Minibinder design against a Euzebya response regulator

The target is a putative two-component system response regulator from Euzebya, possibly just one domain of the protein.

Target sequence: MTAIAPRRTRPSHDRTPSAAIRVAVTDTPVAIRRQLEECVGRMDGIALVDQRATTSPGGADLVILDVDARDEQLSRLRALSRTTRVVALVDPHAPGVVVRAVHAGAVGCLARGRVDADELVRAVHEVVAGGSWVSPSVAPTLLELIRTGVPDTVEPARPDSMTDREAEILSLIARGMSNTAIAGLLVISEKTVKNHINRAYAKLGVESREQAIATWTGAVPDEVAVAA

Starting binder: SPRKREAMRSIRRVLRRHKDLGPSTFRKLKENVSRVEGLSDESVDTILEAADLLETKNLTVTRRRMLANIILNELEK

Here is the predicted structure of the unmutated complex.
């Protein structure tokens, strides 16, 4: 306890409307970060949250992260993408970085450089609504990636449309519970559990329980799965 | 033309909803995009390529949404 202890509320909570979209900017050069934070902080319905909120699931609705060619930033992006929607800030003239950011799980790409406030507002709203954002200068690279279909790595499925019930069942599956046990726990029929599982698998892009567990938990599949 | 603008506004709304776009919606987009006033030839080409990929490739949800956003951003230039 310090000498300033009588307040139990945090200033950021007092200034953030309950319905505001929470945006964090992290791992970004200071000058670019300040530009982004200035734009976000002046927008109605969008609240800037401290980048430390990115250490907890649900701490931010959207994370903007600068991505360069270094593997450290891509590992950071991959980790964040498992729990949060991440928009990568990329050099549009570095197509290899763009491809790797998308394969690591970015749901959008903003062109690094001069920040356009109108574009940023549209990007935030589009991504939080479940869509994606691709700055026009990045679009040719994304079109070529999709046209050629050349994978950089195994791409994890993003559960953009995953319902709370589907996520709950996947988590129980990951803990090793059978369909019968899940049905009993949730007080629903086994048929209902199977229907949720089928929908969850389709949304994850997987065909087996083992694949679903690996995808849902972020574990690398066993090398035996190469034969499957 | 006001009628063309209204049709493209409707297509923009469908694209923003991120739902499966039916073949008729993509066909209408491809048939009408070259006639939209104010679109450069480059924008038309980009829209047509993205729409063609949406119809012909088996894509993850994220990649489908990226293509839809590319189309939308070209339409809003």
């Amino acid at each position: 306890m310090t000498a300033i202890a009588p307040r139990r509320t945090r200033p950021s909570h007092d200034r953030t409307p309950s319905a505001a979209i929470r945006v964090a900017v992290t791992d970004t050069p200071v000058a670019i970060r300040r530009q982004l934070e200035e734009c976000v902080g002046r927008m109605d319905g969008i609240a800037l949250v401290d980048q430390r909120a990115t250490t907890s699931p649900g701490g931010a609705d959207l994370v903007i992260l600068d991505v360069d060619a270094r593997d450290e930033q891509l590992s950071r992006l991959r980790a964040l993408s498992r729990t949060t929607r991440v928009v990568a800030l990329v050099d549009p003239h570095a197509p290899g970085v763009v491809v790797r950011a998308v394969h690591a799980g970015a749901v959008g790409c903003l062109a690094r450089g001069r920040v356009d406030a109108d574009e940023l507002v549209r990007a935030v709203h589009e991504v939080v609504a479940g869509g994606s954002w691709v700055s026009p200068s990045v679009a040719p690279t994304l079109l070529e990636l999709i046209r050629t279909g050349v994978p950089d790595t195994v791409e994890p499925a993003r559960p953009d449309s995953m319902t709370d019930r589907e996520a709950e069942i996947l988590s129980l599956i990951a803990r090793g519970m059978s369909n019968t046990a899940i049905a009993g726990l949730l007080v629903i029929s086994e048929k209902t559990v199977k229907n949720h599982i089928n929908r969850a698998y389709a949304k994850l892009g997987v065909e087996s329980r083992e694949q679903a567990i690996a995808t849902w938990t972020g574990a690398v599949p066993d090398e035996v799965a190469v034969a499957a | 033309s006001p009628r063309k603008r209204e049709a493209m506004r409707s297509i923009r709304r469908v694209l923003r909803r991120h739902k499966d776009l039916g073949p008729s919606t993509f066909r209408k987009l491809k048939e009408n995009v070259s006639r939209v006033e104010g679109l450069s030839d480059e924008s038309v080409d980009t829209i047509l390529e993205a729409a063609d990929l949406l119809e012909t490739k088996n894509l993850t949800v994220t990649r489908r949404r990226m293509l839809a956003n590319i189309i939308l951003n070209e339409l809003e230039k």

The site combines a hydrophobic patch (target V102, V107, V134, A139, L142, L143 and I146) with a loop whose backbone offers hydrogen bonds (G130 to V134). The binder starts with helix 4 across both and helix 3 beside target L143 and R147.

All structures and outcomes here are computed, not measured. Each step modifies the parent, meaning the best design so far. The binder has 77 residues, so positions above 100 always belong to the target.

1. The predicted outcome for P23K+E49Q+R63L+E76L is a gain, and the variant becomes the parent. On helix 4, L63 gives up the arginine's hydrogen bond to target H103, keeps I146 and adds V102. Q49 still rests on L143 but loses the salt bridge to R147. Positions 23 and 76 make no stable contact. Leucine plausibly suits the hydrophobic patch better than arginine, but the pose also shifts and no substitution is isolated.

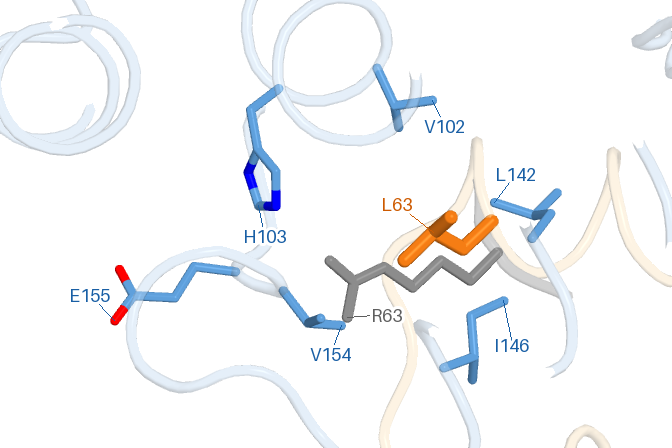
R63L near target V102, H103 and I146, with the old side chain gray, the new one orange and target residues blue. In every panel, a dashed line is a polar contact in that particular model; the text follows the consensus of the predictions, so the two can differ.

2. The model suggests that K19N+L53V+K57I+L63I lowers affinity, so the parent stays. The shorter V53 leaves target L143 and only grazes I146 and R147, while I57 loses the lysine's hydrogen bond to the R147 backbone. I63 keeps the leucine's contacts and adds T153; N19 brushes D164. Thinner packing around target L143 to R147 is a likely cause.

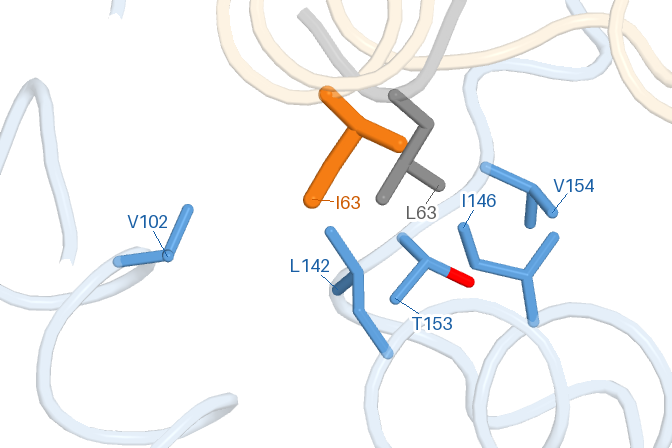
L63I with target V102, L142, I146 and T153.

3. V61P+N73Q is predicted to be inconsequential and is not kept. On helix 4, Q73 reproduces the asparagine's packing on target W133 and its hydrogen bond to the V134 backbone, so either amide seems to serve. P61 only skims E155.

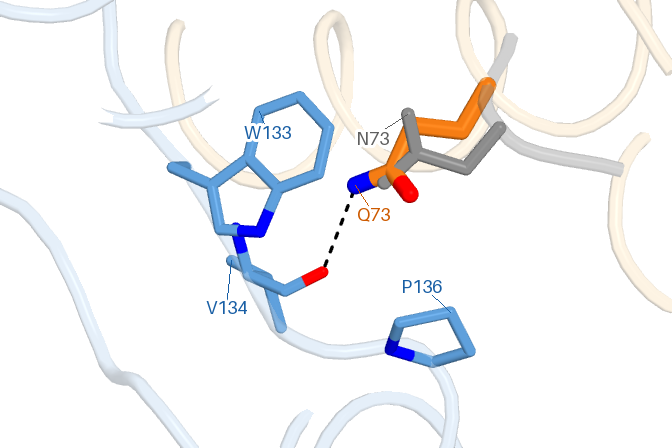
N73Q with target W133, V134 and P136.

4. After H18F+F26R, the binder is expected to hold the target more tightly, and this becomes the parent. Neither position, in the first loop or on helix 2, has a stable target contact before or after. The pose shifts, letting binder K19 form a salt bridge with target E126 and lie against A129. Any benefit therefore seems indirect.

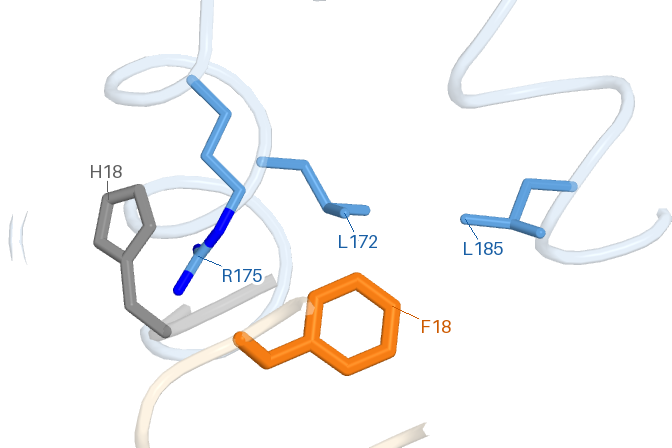
H18F near target L172, R175 and L185, with the old binder overlaid on the new pose.

5. The computed call for K19Y+K57Y+T62L+R65H is a large loss, and the variant is dropped. Y19 trades the salt bridge with target E126 for a hydrogen bond to the A129 backbone. H65 loses the arginine's bond to the G130 backbone and hardly reaches that loop. New packing, by Y57 on I146 and L62 on V107, apparently cannot compensate, though the blame cannot be divided.

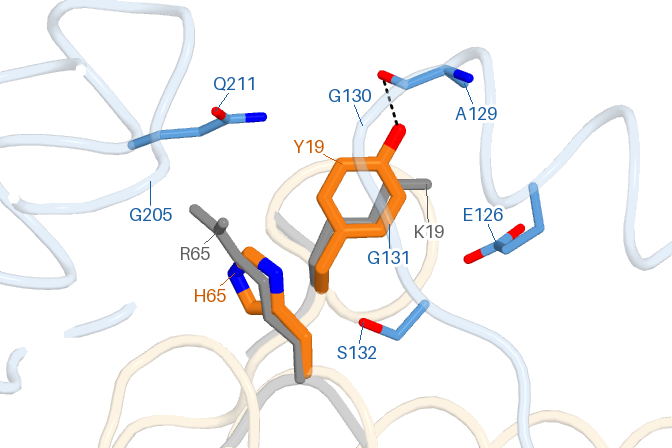
K19Y and R65H with target E126 and A129 to S132, with the old binder overlaid on the new pose.

6. The predicted outcome for K23A+S34K is a gain, giving a new parent. Both positions are on helix 2 and lack stable target contacts in either design. The pose shifts again: binder K19 releases target E126, while S24 and T25 hydrogen-bond to it and K28 forms a salt bridge. This fuller pairing of the carboxylate may explain the gain, but the contacts do not show why the binder moves.

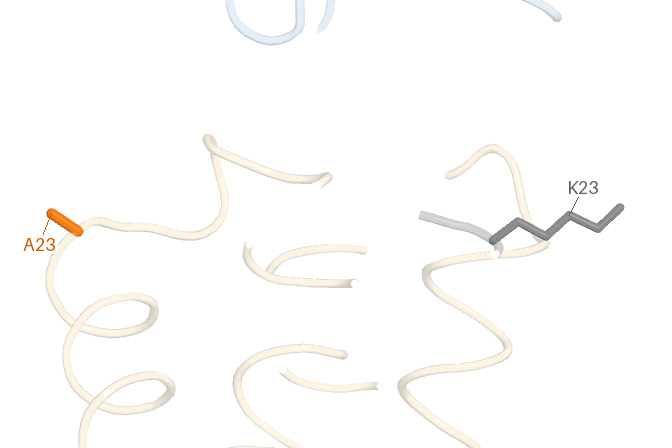
K23A, with the old binder overlaid on the new pose and no target residue close enough to draw.

7. The model suggests that L53E+R65K leaves affinity about where it was, so the parent stays. E53 on helix 3 retains the packing on target L143, I146 and R147 and adds a hydrogen bond to the R147 backbone. Its methylenes may stand in for leucine. K65 keeps the G130 backbone bond but loses the salt bridge to E168.

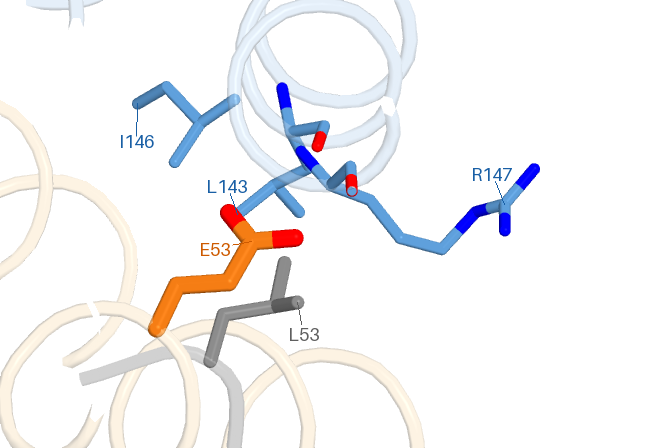
L53E with target L143, I146 and R147.

8. The modelled verdict on N58P+R64K is neutral, and it is not carried forward. P58, in the loop before helix 4, loses a backbone hydrogen bond with target E155; proline has no amide hydrogen to donate. K64 removes the arginine's close approach to the like-charged R158. These effects may be small or may cancel.

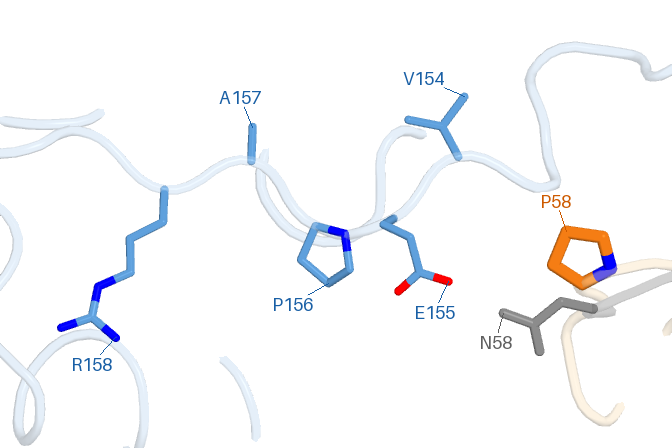
N58P beside target V154 to R158.

9. After L59I+L67F, the binder is expected to hold the target far more loosely, and the variant is discarded. I59 leaves target I146 and merely grazes the loop from T153 to R158. F67 keeps I146 and adds L143, but binder S24, T25 and K28 all lose their bonds to E126. The altered hydrophobic shapes may seat the binder differently, at the expense of helix 2.

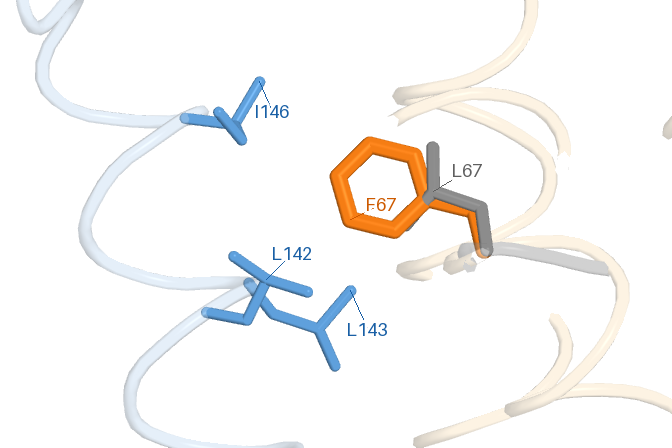
L67F with target L142, L143 and I146.

10. The computed call for K57H+R65S is essentially no change, so the parent stands. H57 still packs on target I146 and moves its hydrogen bond from the backbone of R147 to that of I146. S65 gives up G130, G131 and E168 but hydrogen-bonds to S132 and R175. Both positions seem to accept a replacement that finds new polar partners.

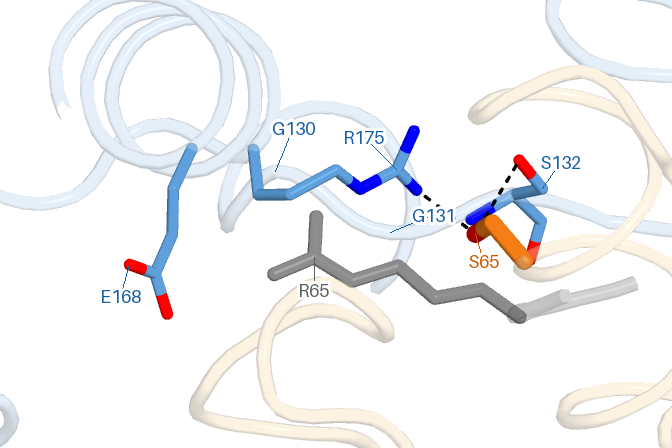
R65S with target G130, G131, S132, E168 and R175.

11. The predicted outcome for L53N+N69R is a large loss, and it is not kept. N69 on helix 4 hydrogen-bonds to the backbone of target S132 and V134. R69 loses both bonds and forms a salt bridge with E126 instead. N53 exchanges packing on L143 for a bond to its backbone. The pose shifts, costing binder T25, L63 and N73 contacts. The new salt bridge appears a poor substitute for the amide's bonds, though N53 may contribute.

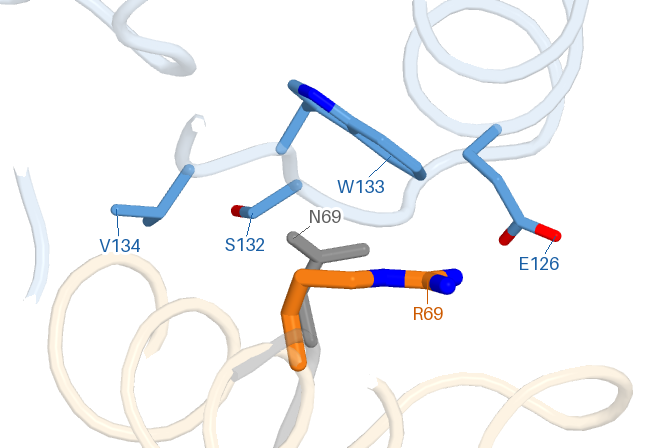
N69R with target E126, S132, W133 and V134.

12. The model suggests that R17K+N58D leaves affinity much as before, so the parent remains. K17 on helix 1 drops a glancing contact with target D164, and D58 loses the backbone bond with E155. Together with step 8, this implies that the E155 bond is dispensable.

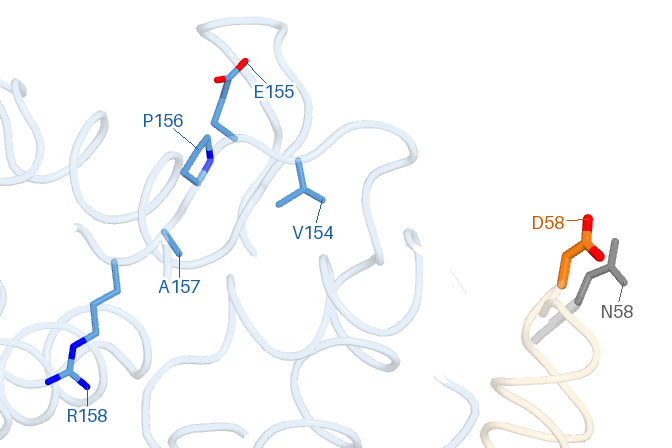
N58D beside target V154 to R158.

13. Q49N+N69E is predicted to be strongly detrimental and is dropped. E69 stays on target W133 but loses both backbone bonds, which a carboxylate cannot donate, and sits near the like-charged E126. N49 leaves L143 to hydrogen-bond with R147, while binder K57 loses its contacts. Opposite charges at position 69 now both accompany large losses, pointing to the missing amide, although neither is tested alone.

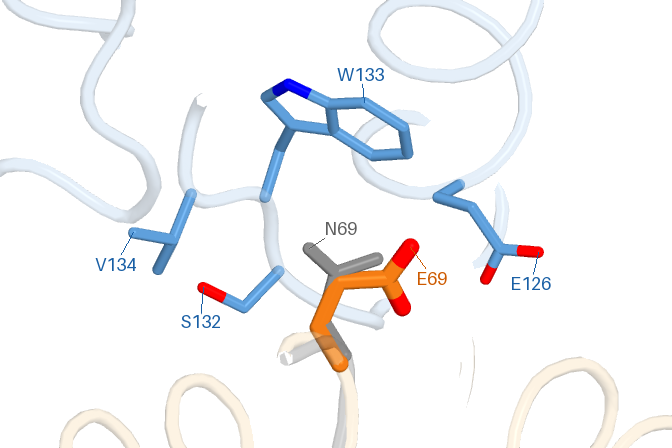
N69E with target E126, S132, W133 and V134.

14. After R17F+A50I, the binder is expected to hold the target much more loosely, so the parent stays. I50 on helix 3 presses against target L143, which alanine only brushes, and F17 has no stable contact. The pose shifts, and binder S24, T25 and K28 lose their bonds to E126. As in step 9, extra bulk at L143 may push the binder out of position, but F17 could also be responsible.

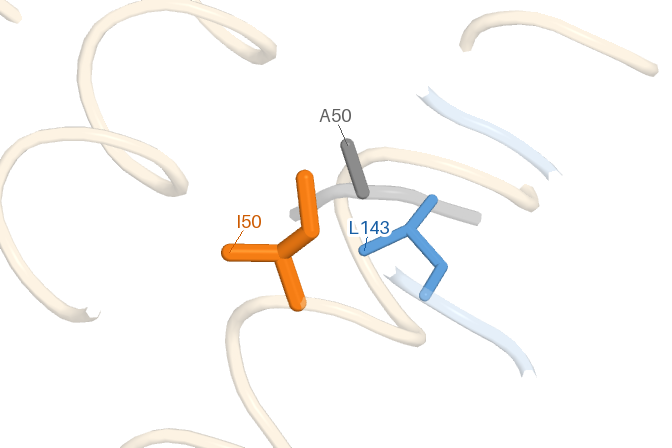
A50I with target L143.

15. The computed call for T60S+R65K is about even, and the variant is not kept. S60 exchanges light loop contacts with target T153 and E155 for packing on P156. K65 again keeps G130 and G131 while losing E168, suggesting that this salt bridge adds little.

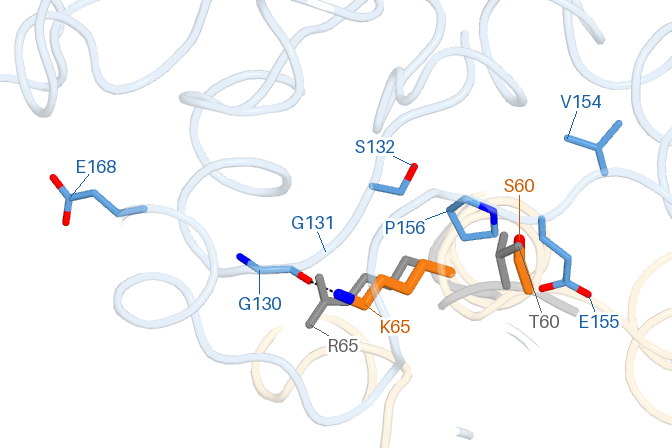
R65K and T60S with target G130, G131, P156 and E168.

The best design comes from step 6 and carries H18F+P23A+F26R+S34K+E49Q+R63L+E76L. It is predicted to bind far better than the start, with a confidently modelled interface.

Final binder: SPRKREAMRSIRRVLRRFKDLGASTRRKLKENVKRVEGLSDESVDTILQAADLLETKNLTVTLRRMLANIILNELLK

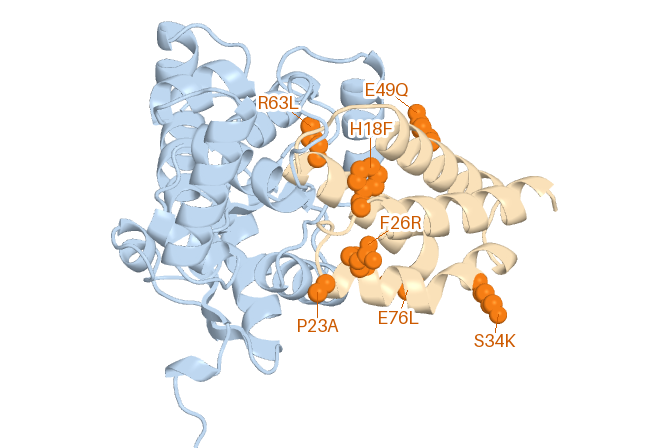
The final complex, with the target pale blue, the binder pale orange and side chains that differ from the start as orange spheres.

The predictions favor a binder whose helix 4 covers the hydrophobic patch with aliphatic side chains: L63, M66, L67 and I70, supported by L59. They favor amides facing the target's loop backbone, with asparagine at 69 and asparagine or glutamine at 73. Target E126 appears best served by hydroxyls at binder 24 and 25 and a positive charge at 28.

Position 53 seems to need enough length to pack on target L143, as leucine and glutamate do. Position 65 accepts arginine, lysine or serine, each bonding to the loop backbone, and position 58 is tolerant.

The predictions disfavor charge at 69, shorter side chains at 53 and added bulk at 50 or 67, although each of these comes from combined substitutions. Extra packing does not appear worthwhile when it costs the bonds to target E126.